Reading an antibody interface on an L7Ae family protein

How can an antibody cover exposed hydrophobic side chains while also satisfying the charges and backbone groups around them? That is the problem posed by this site on a ribosomal L7Ae/L30e/S12e/Gadd45 family protein from Eubacteriales. All structures and binding effects described here are computed, and however reasonable they look, none has been measured.

Target sequence: MLETLQEKPLKVGMKQVQRAVENGETSEVYLAEDADDFILHRLLELCKQRNIAAIKVPTMKELGQACGIDVGAAVACVVREN

Starting antibody Fv: VH: EVQLVESGGGLVQPKGSLKLSCAASGFTFSDYAMNWVRQAPGKGLEWVARIFDKFFDYATYYADSVKDRFTISRDDSQSMLYLQMNNLKTEDTAMYYCVRDYDDIGGGDLGYYFLYWGQGTLVTVSA VL: DIQMTQSTSSLSASLGDRVTISCRASQDISNFLNWYQQKPDGTVKVLIYYANKLQSGVPSRFSGSGSGTDYSLTISNLEQEDIATYFCQQARSMRFTFGGGTKLEIK

The two are predicted to dock like this:
Amino acid sequence: MLETLQEKPLKVGMKQVQRAVENGETSEVYLAEDADDFILHRLLELCKQRNIAAIKVPTMKELGQACGIDVGAAVACVVREN
Amino acid sequence: EVQLVESGGGLVQPKGSLKLSCAASGFTFSDYAMNWVRQAPGKGLEWVARIFDKFFDYATYYADSVKDRFTISRDDSQSMLYLQMNNLKTEDTAMYYCVRDYDDIGGGDLGYYFLYWGQGTLVTVSA
Amino acid sequence: DIQMTQSTSSLSASLGDRVTISCRASQDISNFLNWYQQKPDGTVKVLIYYANKLQSGVPSRFSGSGSGTDYSLTISNLEQEDIATYFCQQARSMRFTFGGGTKLEIK
Repeated sequence: MLETLQEKPLKVGMKQVQRAVENGETSEVYLAEDADDFILHRLLELCKQRNIAAIKVPTMKELGQACGIDVGAAVACVVREN
Repeated sequence: EVQLVESGGGLVQPKGSLKLSCAASGFTFSDYAMNWVRQAPGKGLEWVARIFDKFFDYATYYADSVKDRFTISRDDSQSMLYLQMNNLKTEDTAMYYCVRDYDDIGGGDLGYYFLYWGQGTLVTVSA
Repeated sequence: DIQMTQSTSSLSASLGDRVTISCRASQDISNFLNWYQQKPDGTVKVLIYYANKLQSGVPSRFSGSGSGTDYSLTISNLEQEDIATYFCQQARSMRFTFGGGTKLEIK
């Protein structure tokens, strides 16, 4: 799953993921376990409210690399295809 | 053309109060966390306070030096950031900057750095 | 809080020189380290974020390096406009802290 993440249409970052979840544009969200606890808790609540799978990744560095960016990422999501 | 314009600085006596304002334009203010950063004359930069946007329930964070004396707040309908400063001390004398985080790199919320700065408003606390 | 130390408070160098400014954190900050330039008129801008990423519009003679607790800003080919004070700042914690600053003068 994580290995093929770059092959999928992605949104990366707090604002993009929040909007994608709220707009029903994603069914799976990735969260880095070493991100700020306040951020993780708030997004986990949102995912639970919308019945979206929340997939935990050990570190922000690993999630960033999986998304093909050269910085860490706290969150990412896969955009639903129509 | 993000613009941040601070106002409300001035001269105040110790134990006095002052309220700073920051008028924001050129971006959707309600989408962003906002900060105050200060610099005492001849000294370095010191982060003062942060307020999150509505998604994070407007959560607030403060430097230890100002906790329980300063209150950060915002009015999203007017695109205004505020800093209420109470029980002021001479060590609070500083230029106060309104600052917005950078978060448009798409790479993660770890891109917290202060890209947009206002010109500052001077607060002088003297006995 | 995470303390940031810039052990050199003032530095003097010649045009064309290569200058390195050091910054040390009191604990591992995992590259969440930014560098700021404050010009003599008081204006502040970010140069480097995430230890070594160059902000858009910043000249490539600026570079960042380091990891863990030890970080550096390097300015190659010093120019007159590089007269400024340089601050490091950690963003590992949302209780952000700055180093004390390094004032760069050109002799």

Numbering runs sequentially along each chain. Antibody residues carry VH or VL, and the rest belong to the target. At the start, the second VH binding loop, CDR-H2, lays aromatic rings on a helical surface that includes Met14, Phe38, Ile39 and Leu43, while VH aspartates pair with Lys15 and Arg19. CDR-H3 and VL meet the target around Asp70, Val71 and Gly72. Each step is compared with its parent, the best design up to that point.

1. What does VH L110I do in CDR-H3? It is predicted to be tolerated, with no clear gain, and the parent stays. Leucine rests against Gly72, whereas isoleucine, branched nearer the backbone, meets Gly13, Ala73 and Ala74. VL Tyr50 gains a hydrogen bond to the Gly72 backbone while VH Asp109 loses its bond to the Met14 backbone, so gains and losses may cancel.

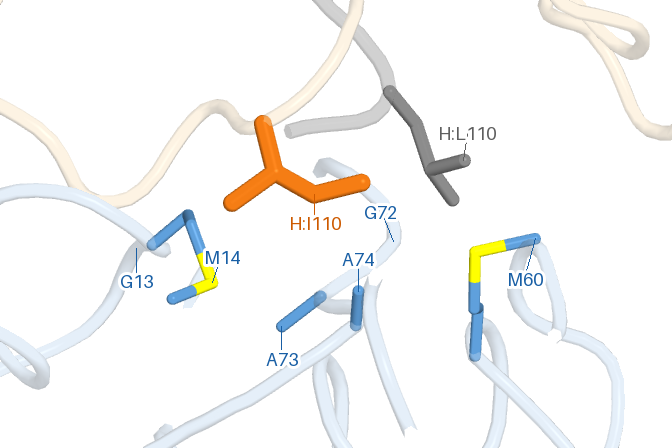
VH L110I is shown near Gly13, Gly72, Ala73 and Ala74, with the old side chain gray, the new one orange and target residues blue. These views use one predicted model apiece and draw its polar contacts as dashes; a bond that most other predictions lack is treated as absent in the text.

2. How does VH F55L/VL K53S fare? It comes out far behind in the prediction and is dropped. In the parent, VH Phe55 lies against Gln18, Arg42, Leu43 and Leu46, and VL Lys53 in CDR-L2 forms a salt bridge with Asp70. Leucine offers less surface than the ring, and serine has no charge. Either loss could matter, but the variant cannot be placed reliably on the target.

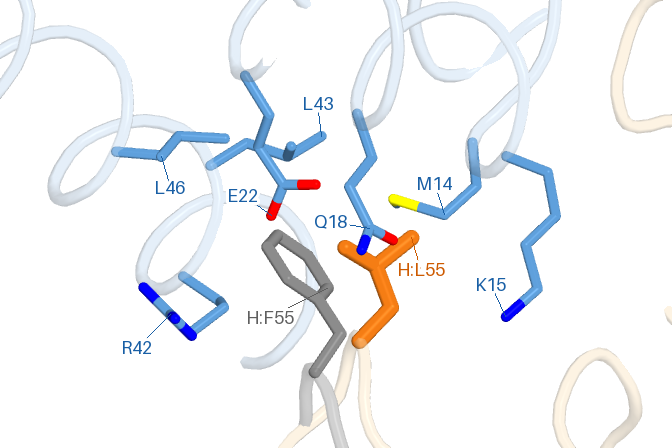
VH F55L is overlaid on the parent's pose beside Gln18, Arg42, Leu43 and Leu46.

3. What follows from VH D31S in CDR-H1? Predicted affinity is much lower, so the aspartate stays. It forms a salt bridge with Arg19, and its backbone hydrogen-bonds to Lys15. No dependable binding geometry emerges with serine. Since this change stands alone, it suggests that this parent relies on a negative charge beside the basic face of the helix.

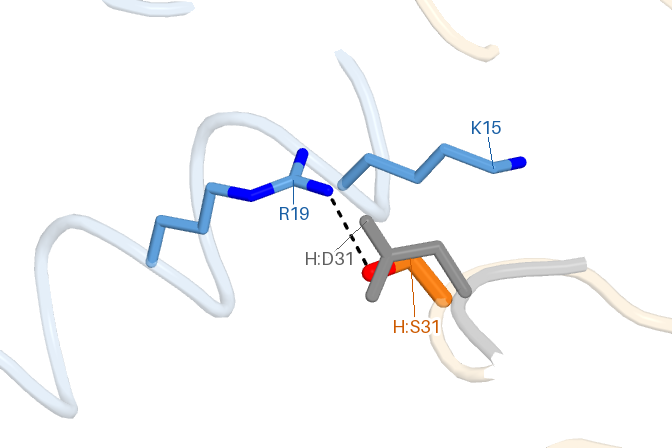
VH D31S appears with Lys15 and Arg19.

4. Where does VH F55Y/G107N leave the design? It is expected to be a weaker binder and is set aside. Tyrosine keeps the ring but may bring a hydroxyl toward Leu43 and Leu46, whose side chains cannot hydrogen-bond. Asparagine adds bulk in CDR-H3, where VH Gly107 just grazes Val12, Ile69 and Ala73. The variant's placement is uncertain, and neither change can be singled out.

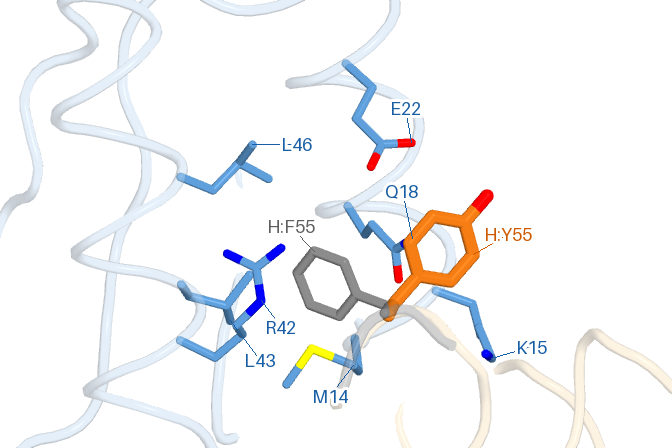
VH F55Y is superimposed on the parent's pose near Gln18, Arg42, Leu43 and Leu46.

5. What happens with VH F55Q/VL Y50E? The pair is predicted to be severely damaging and is not kept. Glutamine puts a polar amide where phenylalanine covers the target's leucines, and glutamate replaces a CDR-L2 ring that leans on Val71. Lost hydrophobic contact is a plausible cause, but the model yields no trustworthy complex, and the pairing hides each change's share.

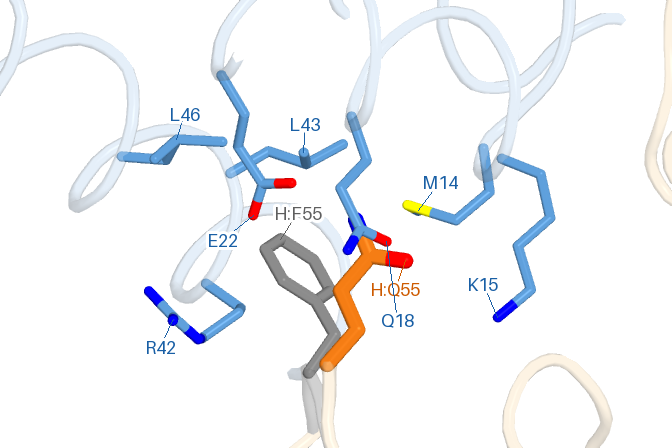
VH F55Q is laid onto the parent's pose among Gln18, Arg42, Leu43 and Leu46.

6. How does VH F55T/VL Y49H compare with the parent? It falls far behind in the prediction, and the parent stands. Threonine is probably too short to span the surface from Gln18 to Leu46 as phenylalanine does. The framework residue VL Tyr49 only brushes Val71, which makes the VH change the likelier cause, although there is no reliable bound structure to check.

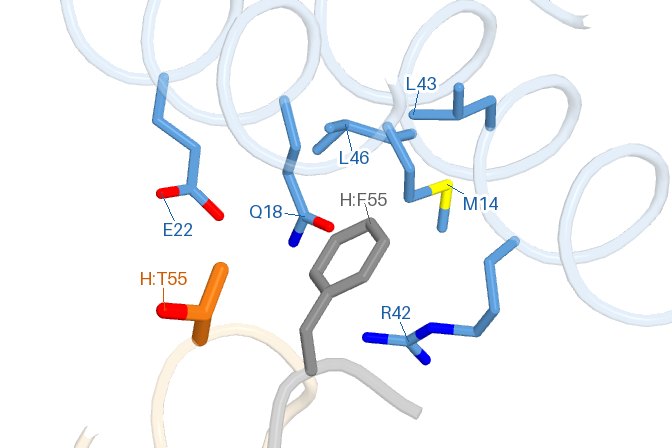
VH F55T is drawn with Gln18, Arg42, Leu43 and Leu46.

7. What is the effect of VH D109Q/L110T in CDR-H3? Predicted affinity is higher, and this becomes the parent. Glutamine gives up the aspartate's hydrogen bond to the Met14 backbone and only skims Met14, Ile39 and Ala74. Threonine keeps the leucine's contact with Gly72 and adds Val71. Removing a charge from largely nonpolar surroundings may help, as may the smaller residue against the target loop, but the two effects are not separated.

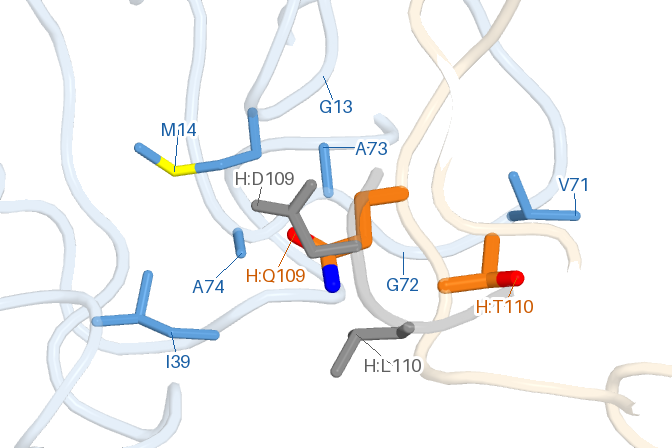
VH D109Q/L110T is shown with Met14, Ile39, Val71, Gly72 and Ala74.

8. What comes of VH I105L/G107L? Predicted affinity is about the same, so neither change is carried forward. VH residue 105 loses its faint contacts with Val12 and Gln16. At VH 107, where glycine just reaches Gly13, leucine also brushes Val12, Ile69 and the stretch from Val71 to Ala74. There seems to be room for it here, but no snug fit.

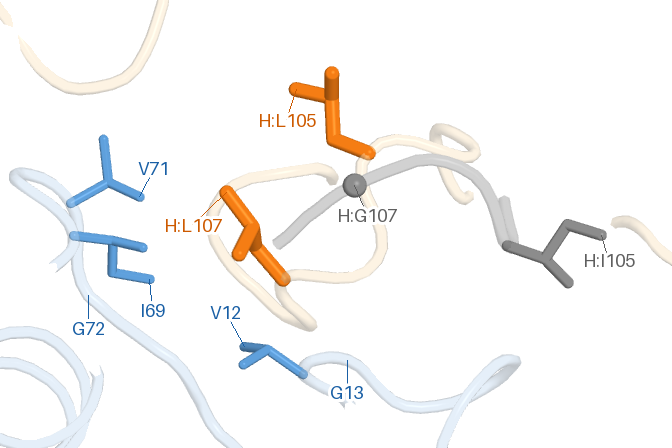
VH I105L/G107L is shown near Val12, Gly13, Ile69 and Val71, with the parent laid onto the new pose.

9. How does the design respond to VH D103L/VL M94S? The pair is predicted to be tolerated without benefit, and the parent remains. VH Asp103 has only a slight contact with Met14, and leucine finds no lasting partner. In CDR-L3, serine hydrogen-bonds to Asp36, where methionine simply rests against it. The trade may be even because both polar groups must shed water to form that bond.

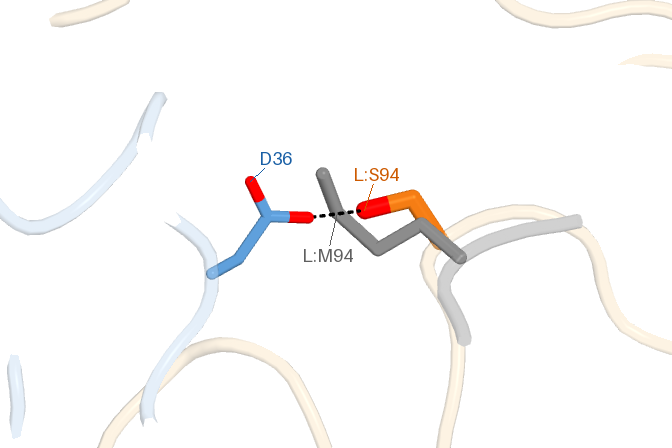
VL M94S appears beside Asp36.

10. What does VH D31N/F55N bring? This variant is expected to be a much weaker binder and is discarded. Asparagine at VH 31 resembles aspartate in shape but cannot form the salt bridge with Arg19. At VH 55 it puts a small polar group in place of the ring against Leu43 and Leu46. The complex is too uncertain to read, though both concerns agree with earlier steps.

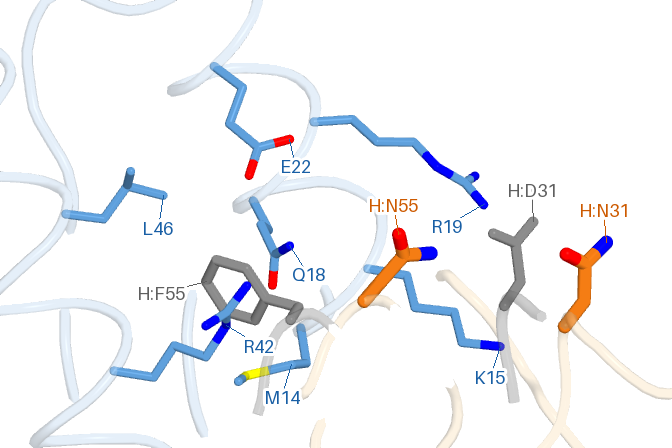
VH D31N/F55N is drawn with Lys15, Gln18, Arg19, Arg42 and Leu46.

11. How does VH G108D/L115A turn out? It comes out ahead in the prediction and becomes the parent. Neither CDR-H3 position holds a stable contact with the target, before or after. The antibody shifts, however: VH Asp104 meets Gly13, VH Ile105 meets Val71, and the VH Gly106 backbone hydrogen-bonds to Gln16, while VL Lys53 leaves Val71. The benefit is probably indirect, perhaps through the shape of the loop, and cannot be assigned to either change.

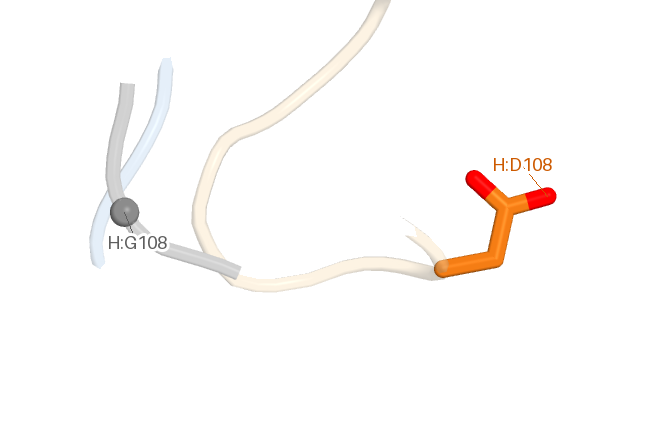
VH G108D is shown with the parent laid onto the new pose and no target residue near enough to draw.

12. What happens with VH F56M/D104Q? Predicted affinity is lower, and the pair is dropped. Methionine keeps the ring's contacts with Phe38, Ile39 and Arg42 and adds Met14, though a flexible chain may fit less well than a flat ring. Glutamine loses the aspartate's contacts with Gly13 and the positively charged Lys15. Hydrogen bonds from VH Gly106 to Gln16 and from VH Tyr112 to Gly72 also disappear, so the cost could lie in either loop.

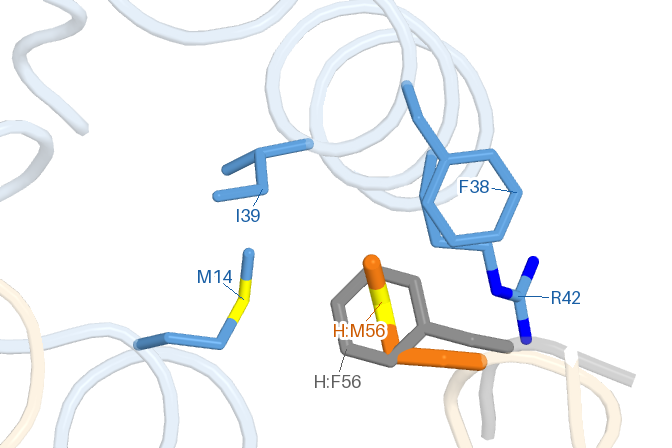
VH F56M sits among Met14, Phe38, Ile39 and Arg42.

13. What results from VH F52Y/VL Y50F, which adds one hydroxyl and removes another? It is predicted to be highly damaging and is not adopted. VH residue 52 trades contact with Phe38 and Ile39 for a hydrogen bond to Asp36. VL residue 50 stays against Asp70 and Val71 but loses its bond to the Gly72 backbone. As the antibody moves, VH Asp31 parts from Arg19, and VH Phe55 no longer lies against Arg42 and Leu43. These losses apparently outweigh gains such as a salt bridge between VH Asp57 and Arg42.

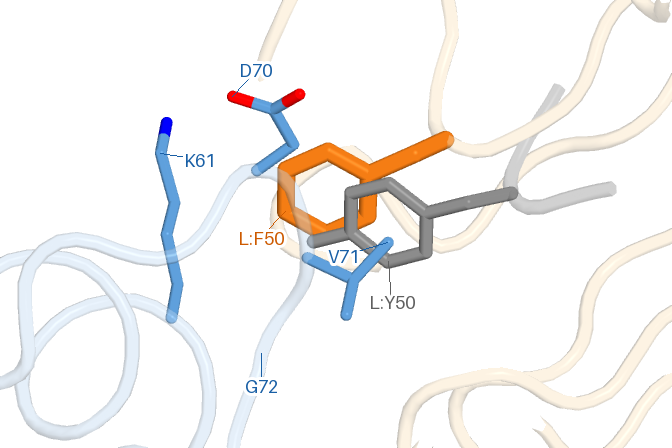
VL Y50F is shown with Lys61, Asp70, Val71 and Gly72.

14. What does VL Y50D do on its own? It is predicted to be advantageous and gives the new parent. Aspartate still touches Val71 but loses the tyrosine's contact with Asp70 and its bond to the Gly72 backbone, so local contacts do not explain the gain. The accompanying shift may: VH Phe52 reaches Met14, VH Asp57 pairs with Arg42, and VH Tyr61 hydrogen-bonds to Asp36. In exchange, VH Phe52 leaves Phe38, VH Ile105 leaves Val71, and VH Gly106 releases Gln16.

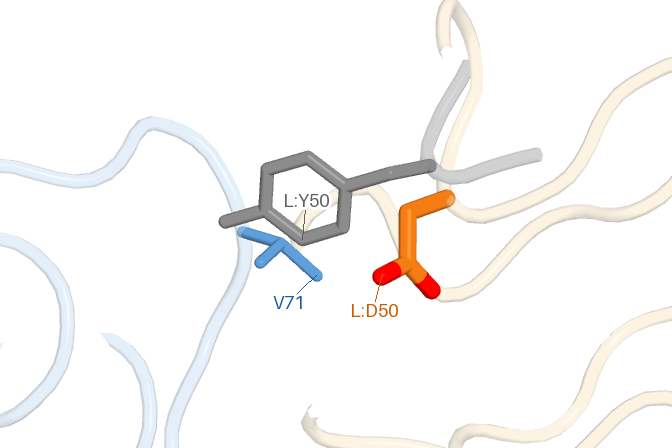
VL Y50D appears beside Val71, with the parent laid onto the new pose.

15. How does VH D103Y fare? Its predicted affinity is far lower, so the parent is kept. Both side chains lie against Lys15, but tyrosine offers no opposite charge. The backbone hydrogen bond from VH Gly107 to Gln16 and the contact of VL Asn31 with Asp70 are lost, although VL Met94 gains Ile39. Leucine is tolerated here in step 9, so any need for a small acidic residue may arise only once this position sits against Lys15.

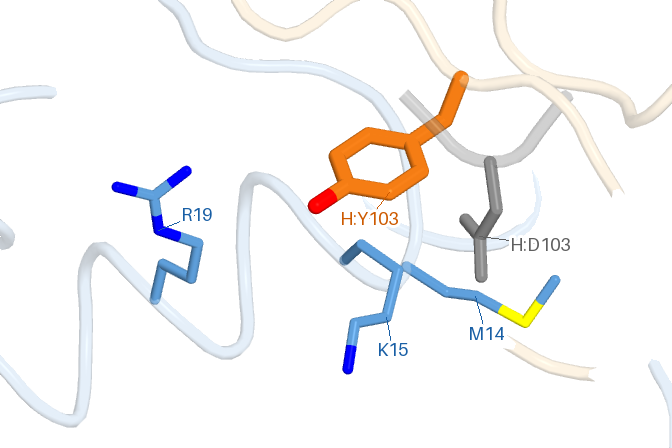
VH D103Y is drawn with Met14, Lys15 and Arg19.

16. What is the effect of VH G107Y/VL N31D? It comes out far behind in the prediction and is dropped, with no credible bound arrangement. In the parent, the VH Gly107 backbone bonds to Gln16, while VL Asn31 in CDR-L1 touches Val71 and bonds to the Asp70 backbone. Aspartate lacks the amide donor and may repel Asp70. Tyrosine may crowd CDR-H3, although leucine fits there in the earlier pose of step 8.

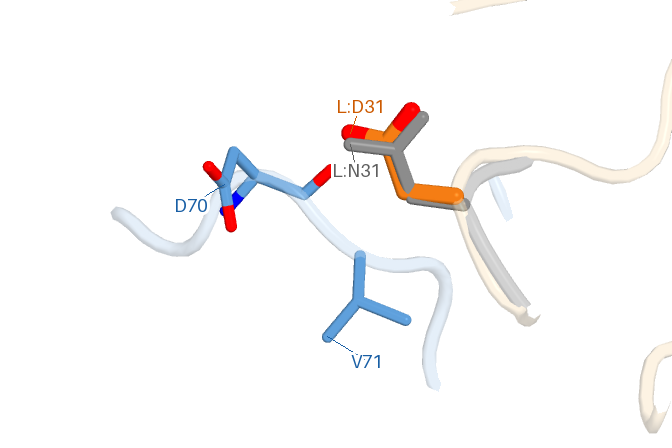
VL N31D is overlaid on the parent's pose next to Asp70 and Val71.

The best design is the one from step 14, which carries VH G108D/D109Q/L110T/L115A and VL Y50D. It is expected to be a much stronger binder than the starting antibody, and its interface is modelled with confidence.

Final sequence: VH: EVQLVESGGGLVQPKGSLKLSCAASGFTFSDYAMNWVRQAPGKGLEWVARIFDKFFDYATYYADSVKDRFTISRDDSQSMLYLQMNNLKTEDTAMYYCVRDYDDIGGDQTGYYFAYWGQGTLVTVSA VL: DIQMTQSTSSLSASLGDRVTISCRASQDISNFLNWYQQKPDGTVKVLIYDANKLQSGVPSRFSGSGSGTDYSLTISNLEQEDIATYFCQQARSMRFTFGGGTKLEIK

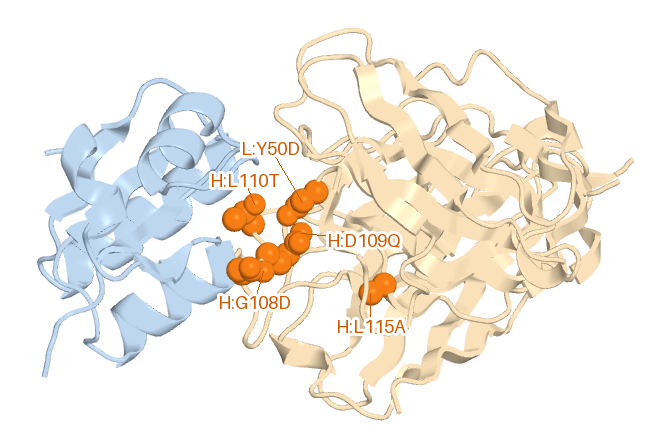
The whole final complex is shown with the target pale blue, the antibody pale orange and side chains that differ from the start as orange spheres.

What, then, does this target want from a binder? On its helices, the predictions favor phenylalanines at VH 52, 55 and 56, which together cover Met14, Phe38, Ile39, Leu43 and Leu46. Every variant that replaces one of them falls behind, though always alongside a second change. Around these rings, the favored design sets acids beside basic residues, with VH Asp53 and VH Asp103 at Lys15 and VH Asp57 at Arg42. VH Asp31 is favored in the early parents, although its bridge to Arg19 is not among the final contacts.

Along the loop from Asp70 to Gly72, the favored design supplies polar partners in VH Thr110, VL Asn31, VL Asn52 and VL Lys53, while VL Phe32 covers Met60 and Val71. The predictions prefer aspartate to tyrosine at VL 50 and reward the two retained CDR-H3 pairs, one of which makes no steady contact itself. They argue against shrinking the CDR-H2 rings or making them polar, against tyrosine at VH 103, and against combining a bulky VH 107 with an acid at VL 31.